# Mutating a nanobody against a gene transfer agent family protein

A loop arginine, with an oppositely charged glutamate close by, marks the site studied here on a gene transfer agent family protein from Brucellaceae. Around it lie a pair of strands with their connecting turn and a helical surface. The binder is a 121-residue nanobody. All structures here are computed, and the outcomes reflect predictions about the interface rather than measurements of affinity.

Target sequence: MENKIFSKTTQVFGDNEYTFALTWAGAQEWEEKTGRSLYQTFDAMVATKAGFVSDVKEIIRISLIGGGMAPADAFRLVKQYVESRPLSESLPVALAAAEAFLFGADDEPETANG

Starting nanobody: QWQLVESGGGLVQAGGSLRLSCTASGFTEPPIIIAWYRQTAGNEREWVAFIRIDGTTNYAKSVKGRFTISRDNAKNTVYLQMNSLKPEDTAVYYCATQLPGYRYGIAYKYWGQGTPVTVSS

Co-folded model of the target and the binder:
Amino acid sequence: MENKIFSKTTQVFGDNEYTFALTWAGAQEWEEKTGRSLYQTFDAMVATKAGFVSDVKEIIRISLIGGGMAPADAFRLVKQYVESRPLSESLPVALAAAEAFLFGADDEPETANG
Amino acid sequence: QWQLVESGGGLVQAGGSLRLSCTASGFTEPPIIIAWYRQTAGNEREWVAFIRIDGTTNYAKSVKGRFTISRDNAKNTVYLQMNSLKPEDTAVYYCATQLPGYRYGIAYKYWGQGTPVTVSS
């Protein structure tokens, strides 16, 4: 039985639409590898735009795997579409994946209105 | 205040063509990605195509070669040209974008209100 995931988000990214889901194990792996809090990193990226480019890449990679993508495919996709393109294309996806894990996903779409 | 507005839906015969529009207004920055989705009754929304601000395009397999997404920066509008339409293309079509929100700075997938397309045989 795979790790149960609380929240997932579906986002267009790279060349297709993909499911992004941080699992508990994925989030723990990220925190152990970086030595930093996922919540604090998310908060810093949202509030002050402070964050490492590698955090954007790794959150996307791990959440693709949690969403069902094979690790080799996730690695290749991030290399192709995060490392070789403006970070602004990737940051919203990383934030959405982290938000879904930290606070739960809202599955109801919102009407675009600011 | 920003919004996305779809238009151009209607009734068309199979084999025909239709052009949908998605006009973005009130955005502080242009949307980096605008995507089209469609939804039939009782099913989840299905991704159709997207276009980035730099003009690169991607298509779902079911529409590749028949649909073309494009943008007109002067009008802040994205188009979906749908050719060789089939009854299976009957759906409500939505445009959507990912933008940071003012309150949290978090990108959401935001939707327009939808434009219905019916393809008759």
């Amino acid at each position: 039985m795979e790790n149960k995931i609380f929240s997932k988000t579906t986002q267009v990214f790279g060349d297709n639409e993909y499911t992004f889901a941080l699992t508990w194990a994925g989030a723990q792996e990220w925190e152990e590898k970086t030595g930093r809090s996922l919540y604090q990193t998310f908060d810093a990226m949202v509030a002050t735009k402070a964050g490492f480019v590698s955090d954007v890449k790794e959150i996307i990679r791990i959440s693709l795997i949690g969403g069902g993508m094979a690790p080799a495919d996730a690695f290749r996709l991030v290399k192709q579409y995060v490392e070789s393109r403006p970070l602004s294309e990737s940051l919203p996806v990383a934030l959405a994946a982290a938000e879904a894990f930290l606070f739960g996903a809202d599955d109801e779409p919102e009407t675009a209105n600011g | 205040q920003w919004q996305l507005v779809e238009s151009g839906g209607g009734l068309v015969q199979a084999g025909g063509s239709l052009r949908l529009s998605c006009t973005a207004s009130g955005f502080t920055e242009p949307p980096i990605i605008i995507a089209w989705y469609r939804q039939t009754a009782g099913n989840e929304r299905e991704w159709v195509a997207f276009i980035r601000i730099d003009g690169t395009t991607n298509y779902a397999k079911s529409v590749k070669g028949r649909f073309t997404i494009s943008r007109d920066n002067a009008k802040n509008t994205v188009y979906l040209q749908m050719n060789s339409l089939k009854p299976e293309d009957t759906a409500v079509y939505y445009c959507a974008t990912q933008l940071p929100g003012y309150r949290y700075g978090i990108a959401y997938k935001y939707w327009g209100q939808g434009t219905p397309v019916t393809v008759s045989s």

Numbering runs sequentially along each chain and follows no antibody scheme. Mutations are always in the binder, and target residues are marked as such. Each variant is compared with the baseline, the best design so far.

1. What happens when the starting nanobody takes D54G in CDR2 and A107N in CDR3? Result: The variant ranks far lower. In the baseline, D54 forms a salt bridge with target R85, and A107 rests against target P92. Glycine cannot make that bridge, and asparagine may fit poorly against proline, but the variant has no reliable modelled pose to show which matters.

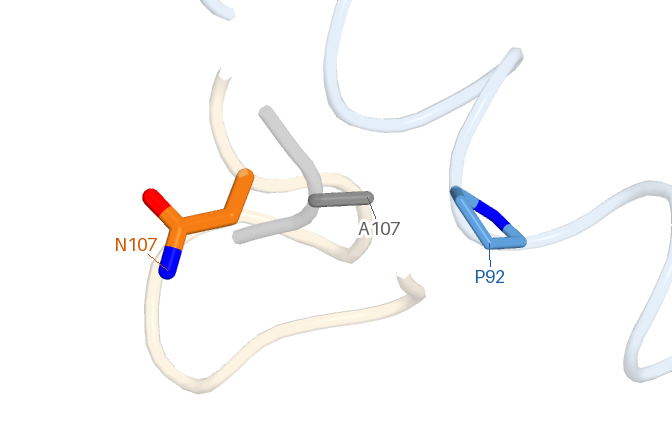
A107N near target P92, with the variant laid onto the earlier pose, the old side chain gray, the new one orange and the target blue. In every panel, a dashed line is a polar contact in that particular model; the description keeps to bonds found in a majority of the models.

2. How does the design fare with R52T in CDR2 and G105D in CDR3? Result: The pair is predicted to be harmful. R52 hydrogen-bonds to the backbone of target G14 and forms a salt bridge with target E89, whereas the short, neutral threonine merely touches that glutamate. Position 105 loses its faint contact with target V46. The missing arginine bonds are a plausible cause.

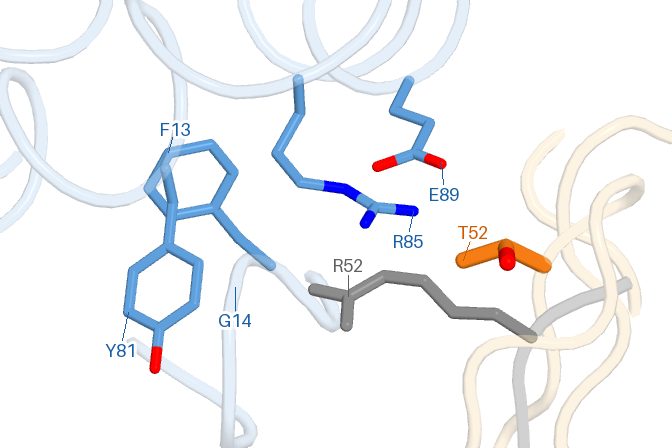
R52T among target F13, G14, Y81, R85 and E89.

3. What do F50Y and R52K, both in CDR2, do together? Result: They rank far below the baseline. F50 lies against target V12, D15 and N16, where an added hydroxyl may not fit. Lysine keeps the charge of R52 but lacks its branched hydrogen-bonding head. The variant cannot be placed with confidence, so both explanations are tentative.

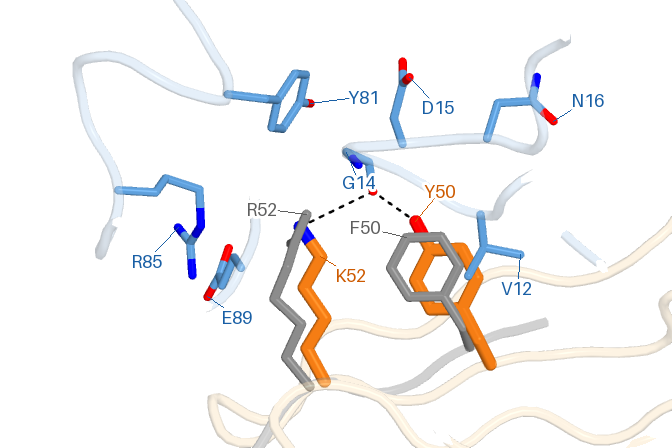
F50Y and R52K with target V12, G14, D15, N16, R85 and E89.

4. What follows from I32Y in CDR1 and K109Y in CDR3? Result: The rank is about the same, and the baseline stays. Position 32 gives up contact with target S88 and E89. Position 109 trades a hydrogen bond to the backbone of target T10 for one to target V12, and also touches target Q11. Gains and losses may cancel.

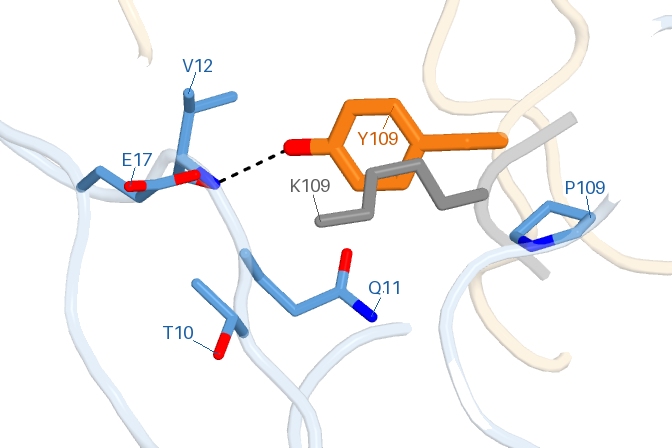
K109Y beside target T10, Q11 and V12.

5. Where do I32A in CDR1 and P100V in CDR3 leave the design? Result: It ranks higher, and both mutations enter the baseline. P100 has no lasting target contact, but valine settles against target P92 and L95, a nonpolar helical patch suited to its branched hydrocarbon side chain. The smaller A32 still reaches target E89. The new packing is a likely reason, although neither mutation is tested alone.

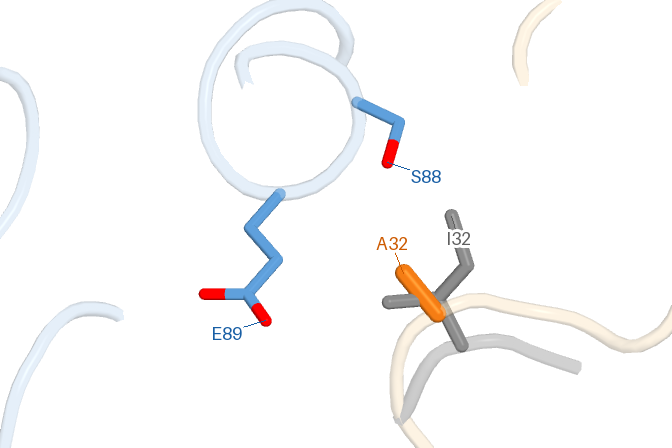
I32A next to target S88 and E89.

6. What is the effect of T56W in CDR2 with Y110E in CDR3? Result: The combination is predicted to be very harmful. T56 only grazes target R85, while Y110 leans on target A112. Tryptophan might crowd the first spot, and glutamate replaces a packing ring with a charge at the second. No dependable pose emerges to check either idea.

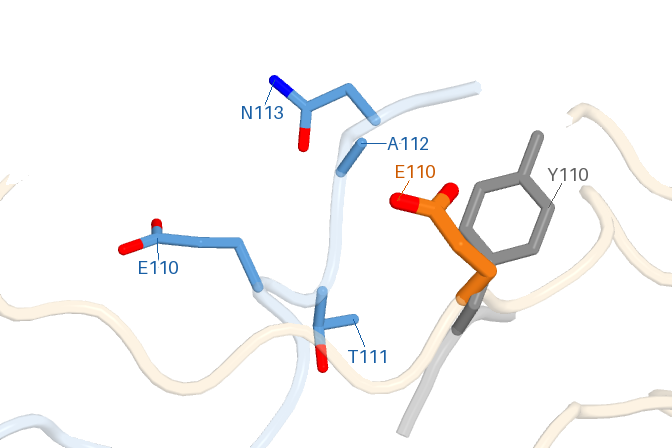
The binder's Y110E with target E110, T111, A112 and N113.

7. How do F50L and N58Y in CDR2 compare with the baseline? Result: They rank far lower. F50 covers target V12, D15 and N16, and N58 also meets target D15, so both mutations disturb the same turn. Removing one flat ring and adding another elsewhere may spoil the fit, though the new arrangement is too uncertain to read.

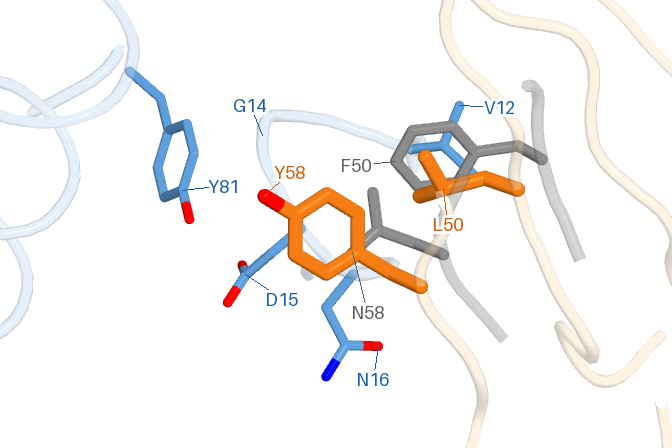
F50L and N58Y around target V12, G14, D15 and N16.

8. What about F50W in CDR2 with Y102V in CDR3? Result: This variant falls far below the baseline, with no trustworthy pose. Y102 only brushes target V46, which makes the larger ring against the target's turn the likelier culprit. Tyrosine, leucine and tryptophan at position 50 all accompany large drops, suggesting a close fit for phenylalanine, though each comes with a second mutation.

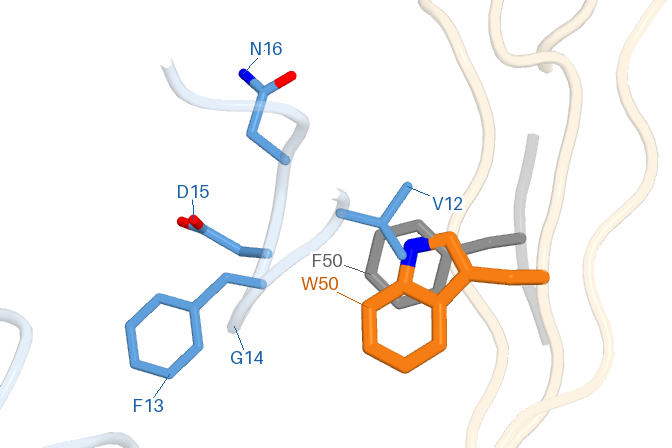
F50W beside target V12 through N16.

9. What comes of I53L and T56S in CDR2? Result: The pair is predicted to be helpful and is carried forward. Neither isoleucine nor leucine at position 53 holds a target contact, and serine skims target R85 just as threonine does. The contacts do not explain the gain.

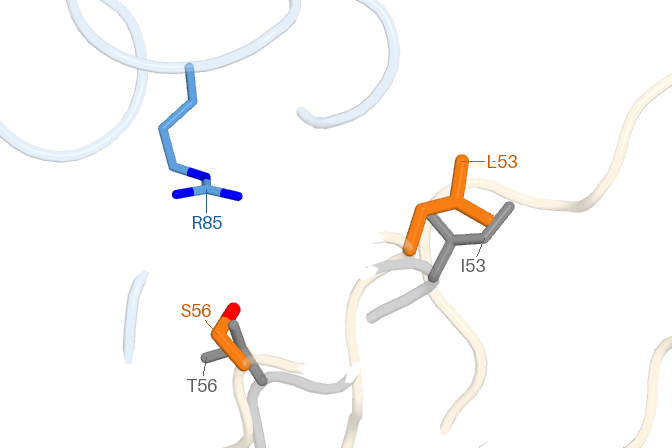
T56S and I53L, with target R85.

10. How does the design respond to D54S and S56R in CDR2? Result: It ranks far lower. Serine loses the salt bridge from D54 to target R85. The new arginine pairs with target E89 but also brings positive charge close to target R85. The pose shifts, and R52 loses its hydrogen bond to target G14. Replacing attraction with repulsion at the target's arginine probably outweighs the new bridge.

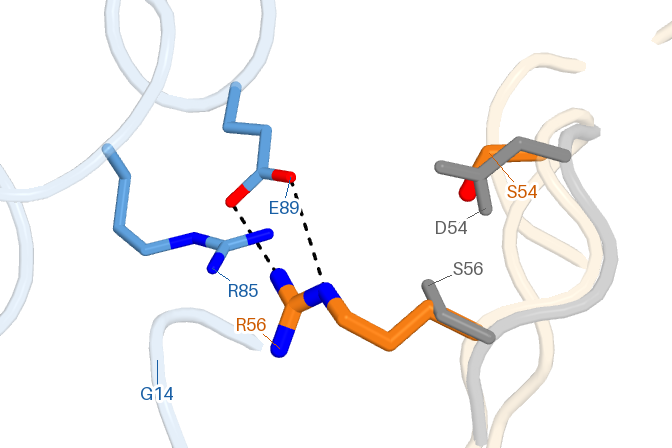
S56R and D54S near target G14, R85 and E89, with the old binder laid onto the new pose.

11. What happens with G101D and I106R in CDR3? Result: The variant ranks far higher and becomes the baseline. I106 lies against target E99 with nothing to offer its negative charge, whereas arginine keeps the packing and adds a salt bridge. D101 has no stable target contact, where glycine grazed target V46. Elsewhere, Q98 gains packing with target Q11 and V12, and Y102 with target K49. The charge pair is the clearest explanation, but G101D may contribute indirectly.

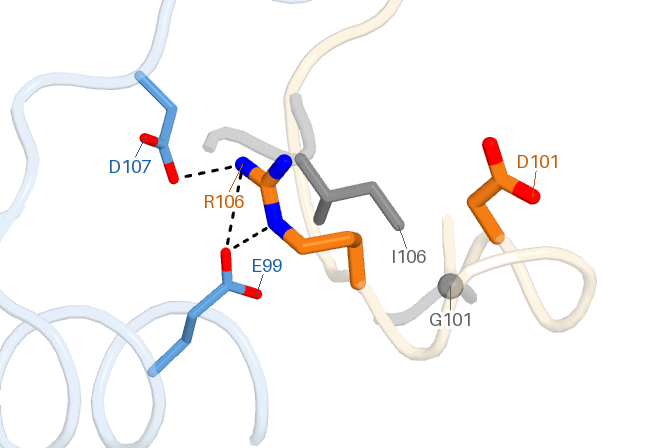
I106R and G101D with target E99 and D107, the old binder laid onto the new pose.

12. Where do I34V in CDR1 and R52Y in CDR2 rank? Result: They rank lower than the baseline. Tyrosine preserves the hydrogen bond to target G14 and touches target R85 and E89, but cannot form the salt bridge. Q98 also loses its hold on target V12, while position 34 makes no steady contact either way. Packing seems a poor substitute for the charge.

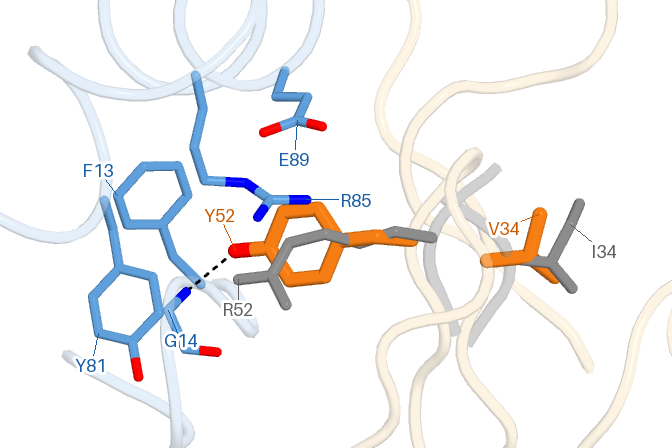
R52Y and I34V, with target F13, G14, R85 and E89.

13. What do R52N and N58K in CDR2 bring? Result: A large drop in rank follows. R52 and N58 both hydrogen-bond to the backbone of target G14. Their replacements still touch target E89 and D15, respectively, but those hydrogen bonds and the salt bridge to target E89 disappear. Lysine forms no compensating bridge with target D15, so the turn appears less well held.

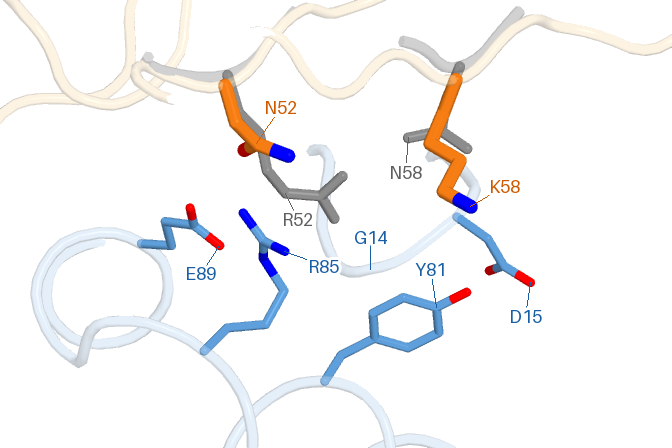
R52N and N58K near target G14, D15, R85 and E89.

14. How do R52W in CDR2 and Y110W in CDR3 fare? Result: They are predicted to be very harmful. W52 keeps the hydrogen bond to target G14 and meets target F13 and E89, without a salt bridge. W110 touches target A112 as tyrosine does, and Q98 loses packing with target V12. The lost charge is again suspect, though added bulk at either position may contribute.

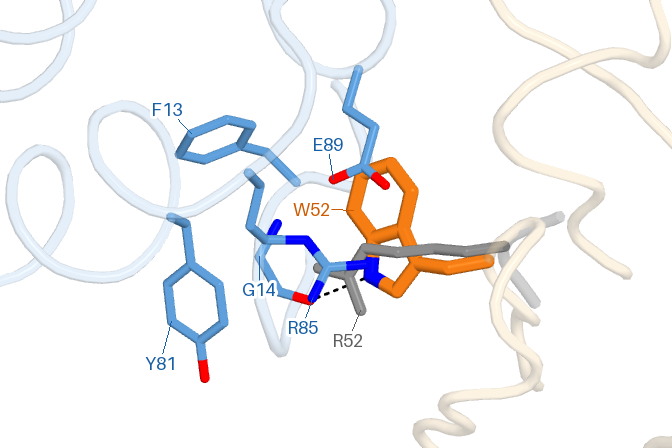
R52W among target F13, G14, Y81, R85 and E89.

15. What is the outcome of E29Y in CDR1 and Y104R in CDR3? Result: The pair is predicted to be harmless, ranking about level, and is not kept. Position 29 has no lasting target contact before or after. R104 gains a hydrogen bond to the backbone of target N113, which may count for little so near the potentially mobile end of the chain.

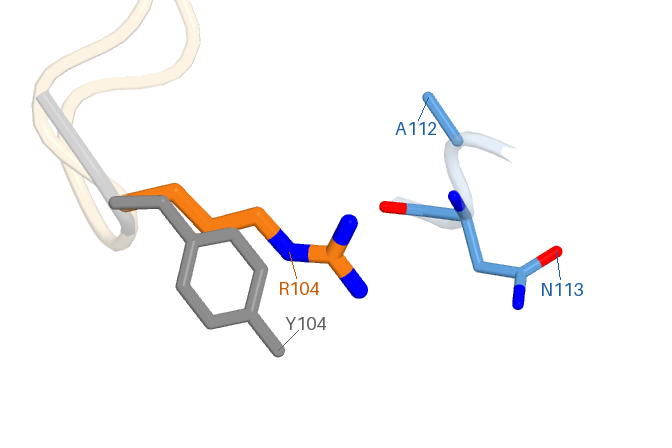
Y104R beside target A112 and N113.

16. What follows from R52L in CDR2 and A107S in CDR3? Result: The variant ranks lower. Serine retains alanine's contacts with target L95, A96 and E99 and adds a hydrogen bond to the backbone of target P92. Nonpolar leucine, however, hardly reaches target G14, R85 and E89, and Q98 lets go of target V12. These losses probably exceed anything serine adds.

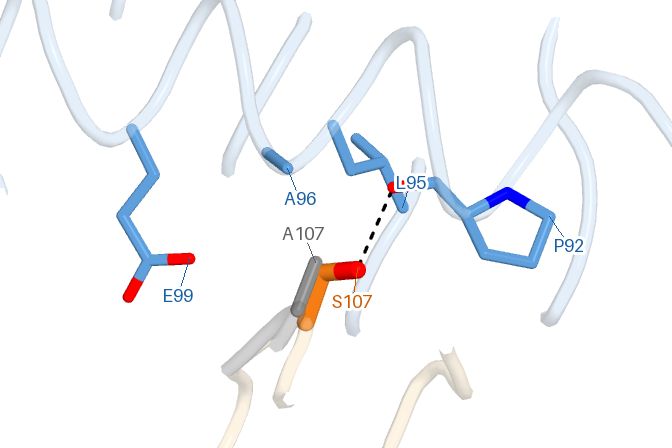
A107S with target P92, L95, A96 and E99.

17. How do G105N and Y110F in CDR3 affect the design? Result: Its rank is essentially unchanged, so the baseline stands. Asparagine rests on target V46 and A47, whereas glycine only brushes target F42 and V46. F110 lacks tyrosine's steady contact with target A112. The two effects may offset each other, or both may be small.

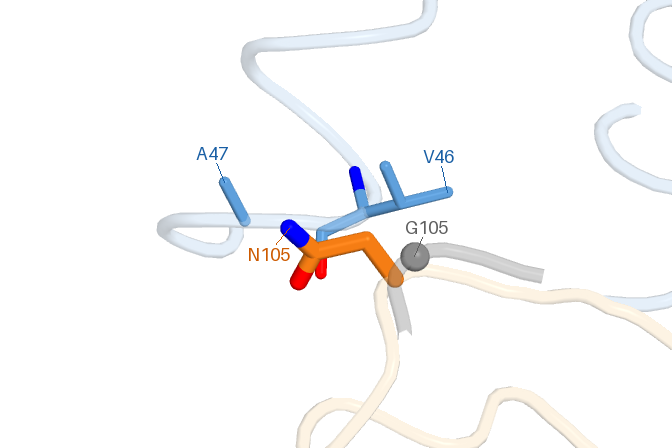
G105N next to target V46 and A47.

18. What comes of N58G in CDR2 with Y110P in CDR3? Result: The design ranks far lower. Glycine loses the hydrogen bond to target G14 and most of the contact with target D15. Proline only skims target A112 and may distort the base of CDR3. F50 also loses packing with target N16, and R106 with target E99, suggesting a disturbance across the interface.

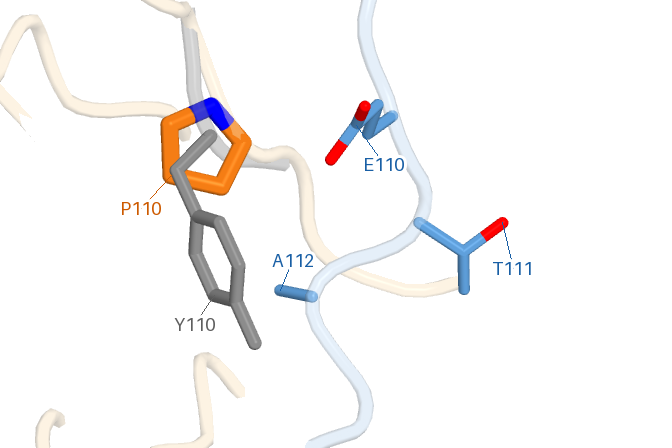
The binder's Y110P near target E110, T111 and A112.

19. Where do Q98S and Y102D in CDR3 leave the design? Result: It falls far down in rank. Q98 lies along target Q11 and V12 and hydrogen-bonds to the latter's backbone, while Y102 contacts target V46 and K49. Neither replacement holds a target contact, probably because both are too short. V100 also slips away from target P92.

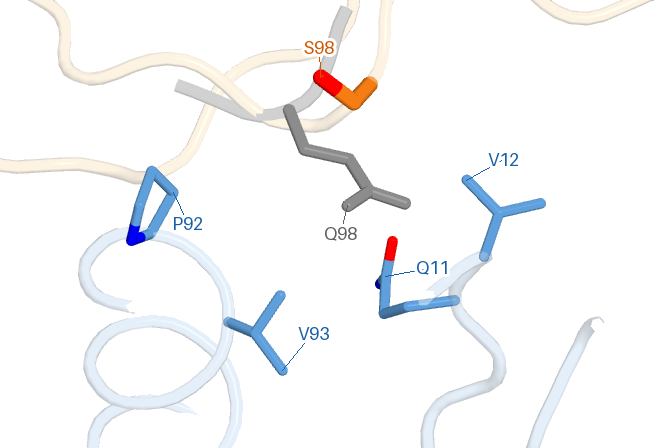
Q98S with target Q11, V12, P92 and V93.

The best design overall is variant 11, which carries I32A, I53L, T56S, P100V, G101D and I106R. It ranks far higher than the start, and its interface is predicted with confidence.

Final nanobody: QWQLVESGGGLVQAGGSLRLSCTASGFTEPPAIIAWYRQTAGNEREWVAFIRLDGSTNYAKSVKGRFTISRDNAKNTVYLQMNSLKPEDTAVYYCATQLVDYRYGRAYKYWGQGTPVTVSS

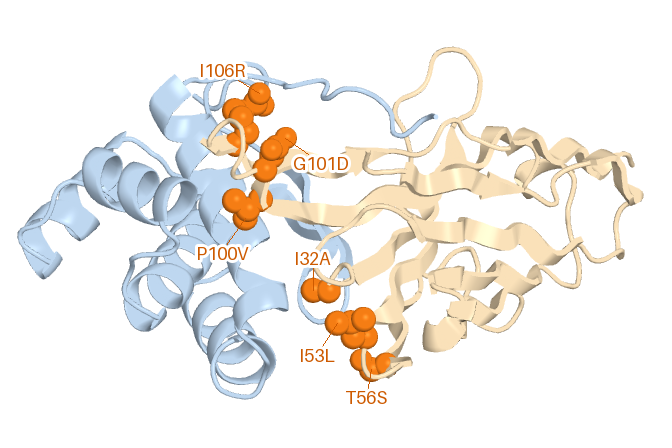
The whole final complex, with the target pale blue, the binder pale orange and side chains that differ from the start as orange spheres.

What does this target want from a binder? Because the mutations come in pairs, preferences at single positions are inferences. The predictions favor matched charges: D54 facing target R85, R52 facing target E89, and R106 facing target E99. Along the target's strands and turn, they favor phenylalanine at binder position 50, alongside framework W47, and side chains able to hydrogen-bond to the backbone, with R52 and N58 reaching target G14 and Q98 reaching target V12. On the helical patch from target L91 to A96, they favor compact nonpolar residues such as V100 and A107. The binder's Y102 and Y110 add aromatic packing with target V46 and A112, respectively.

The predictions disfavor replacing binder F50, R52, D54 or N58, since every variant that does so ranks lower, even with similar chemistry. They also argue against adding positive charge beside target R85, shortening Q98 and Y102 together, and removing the aromatic ring at binder position 110. Binder positions 29, 32, 104 and 109 appear more tolerant of change.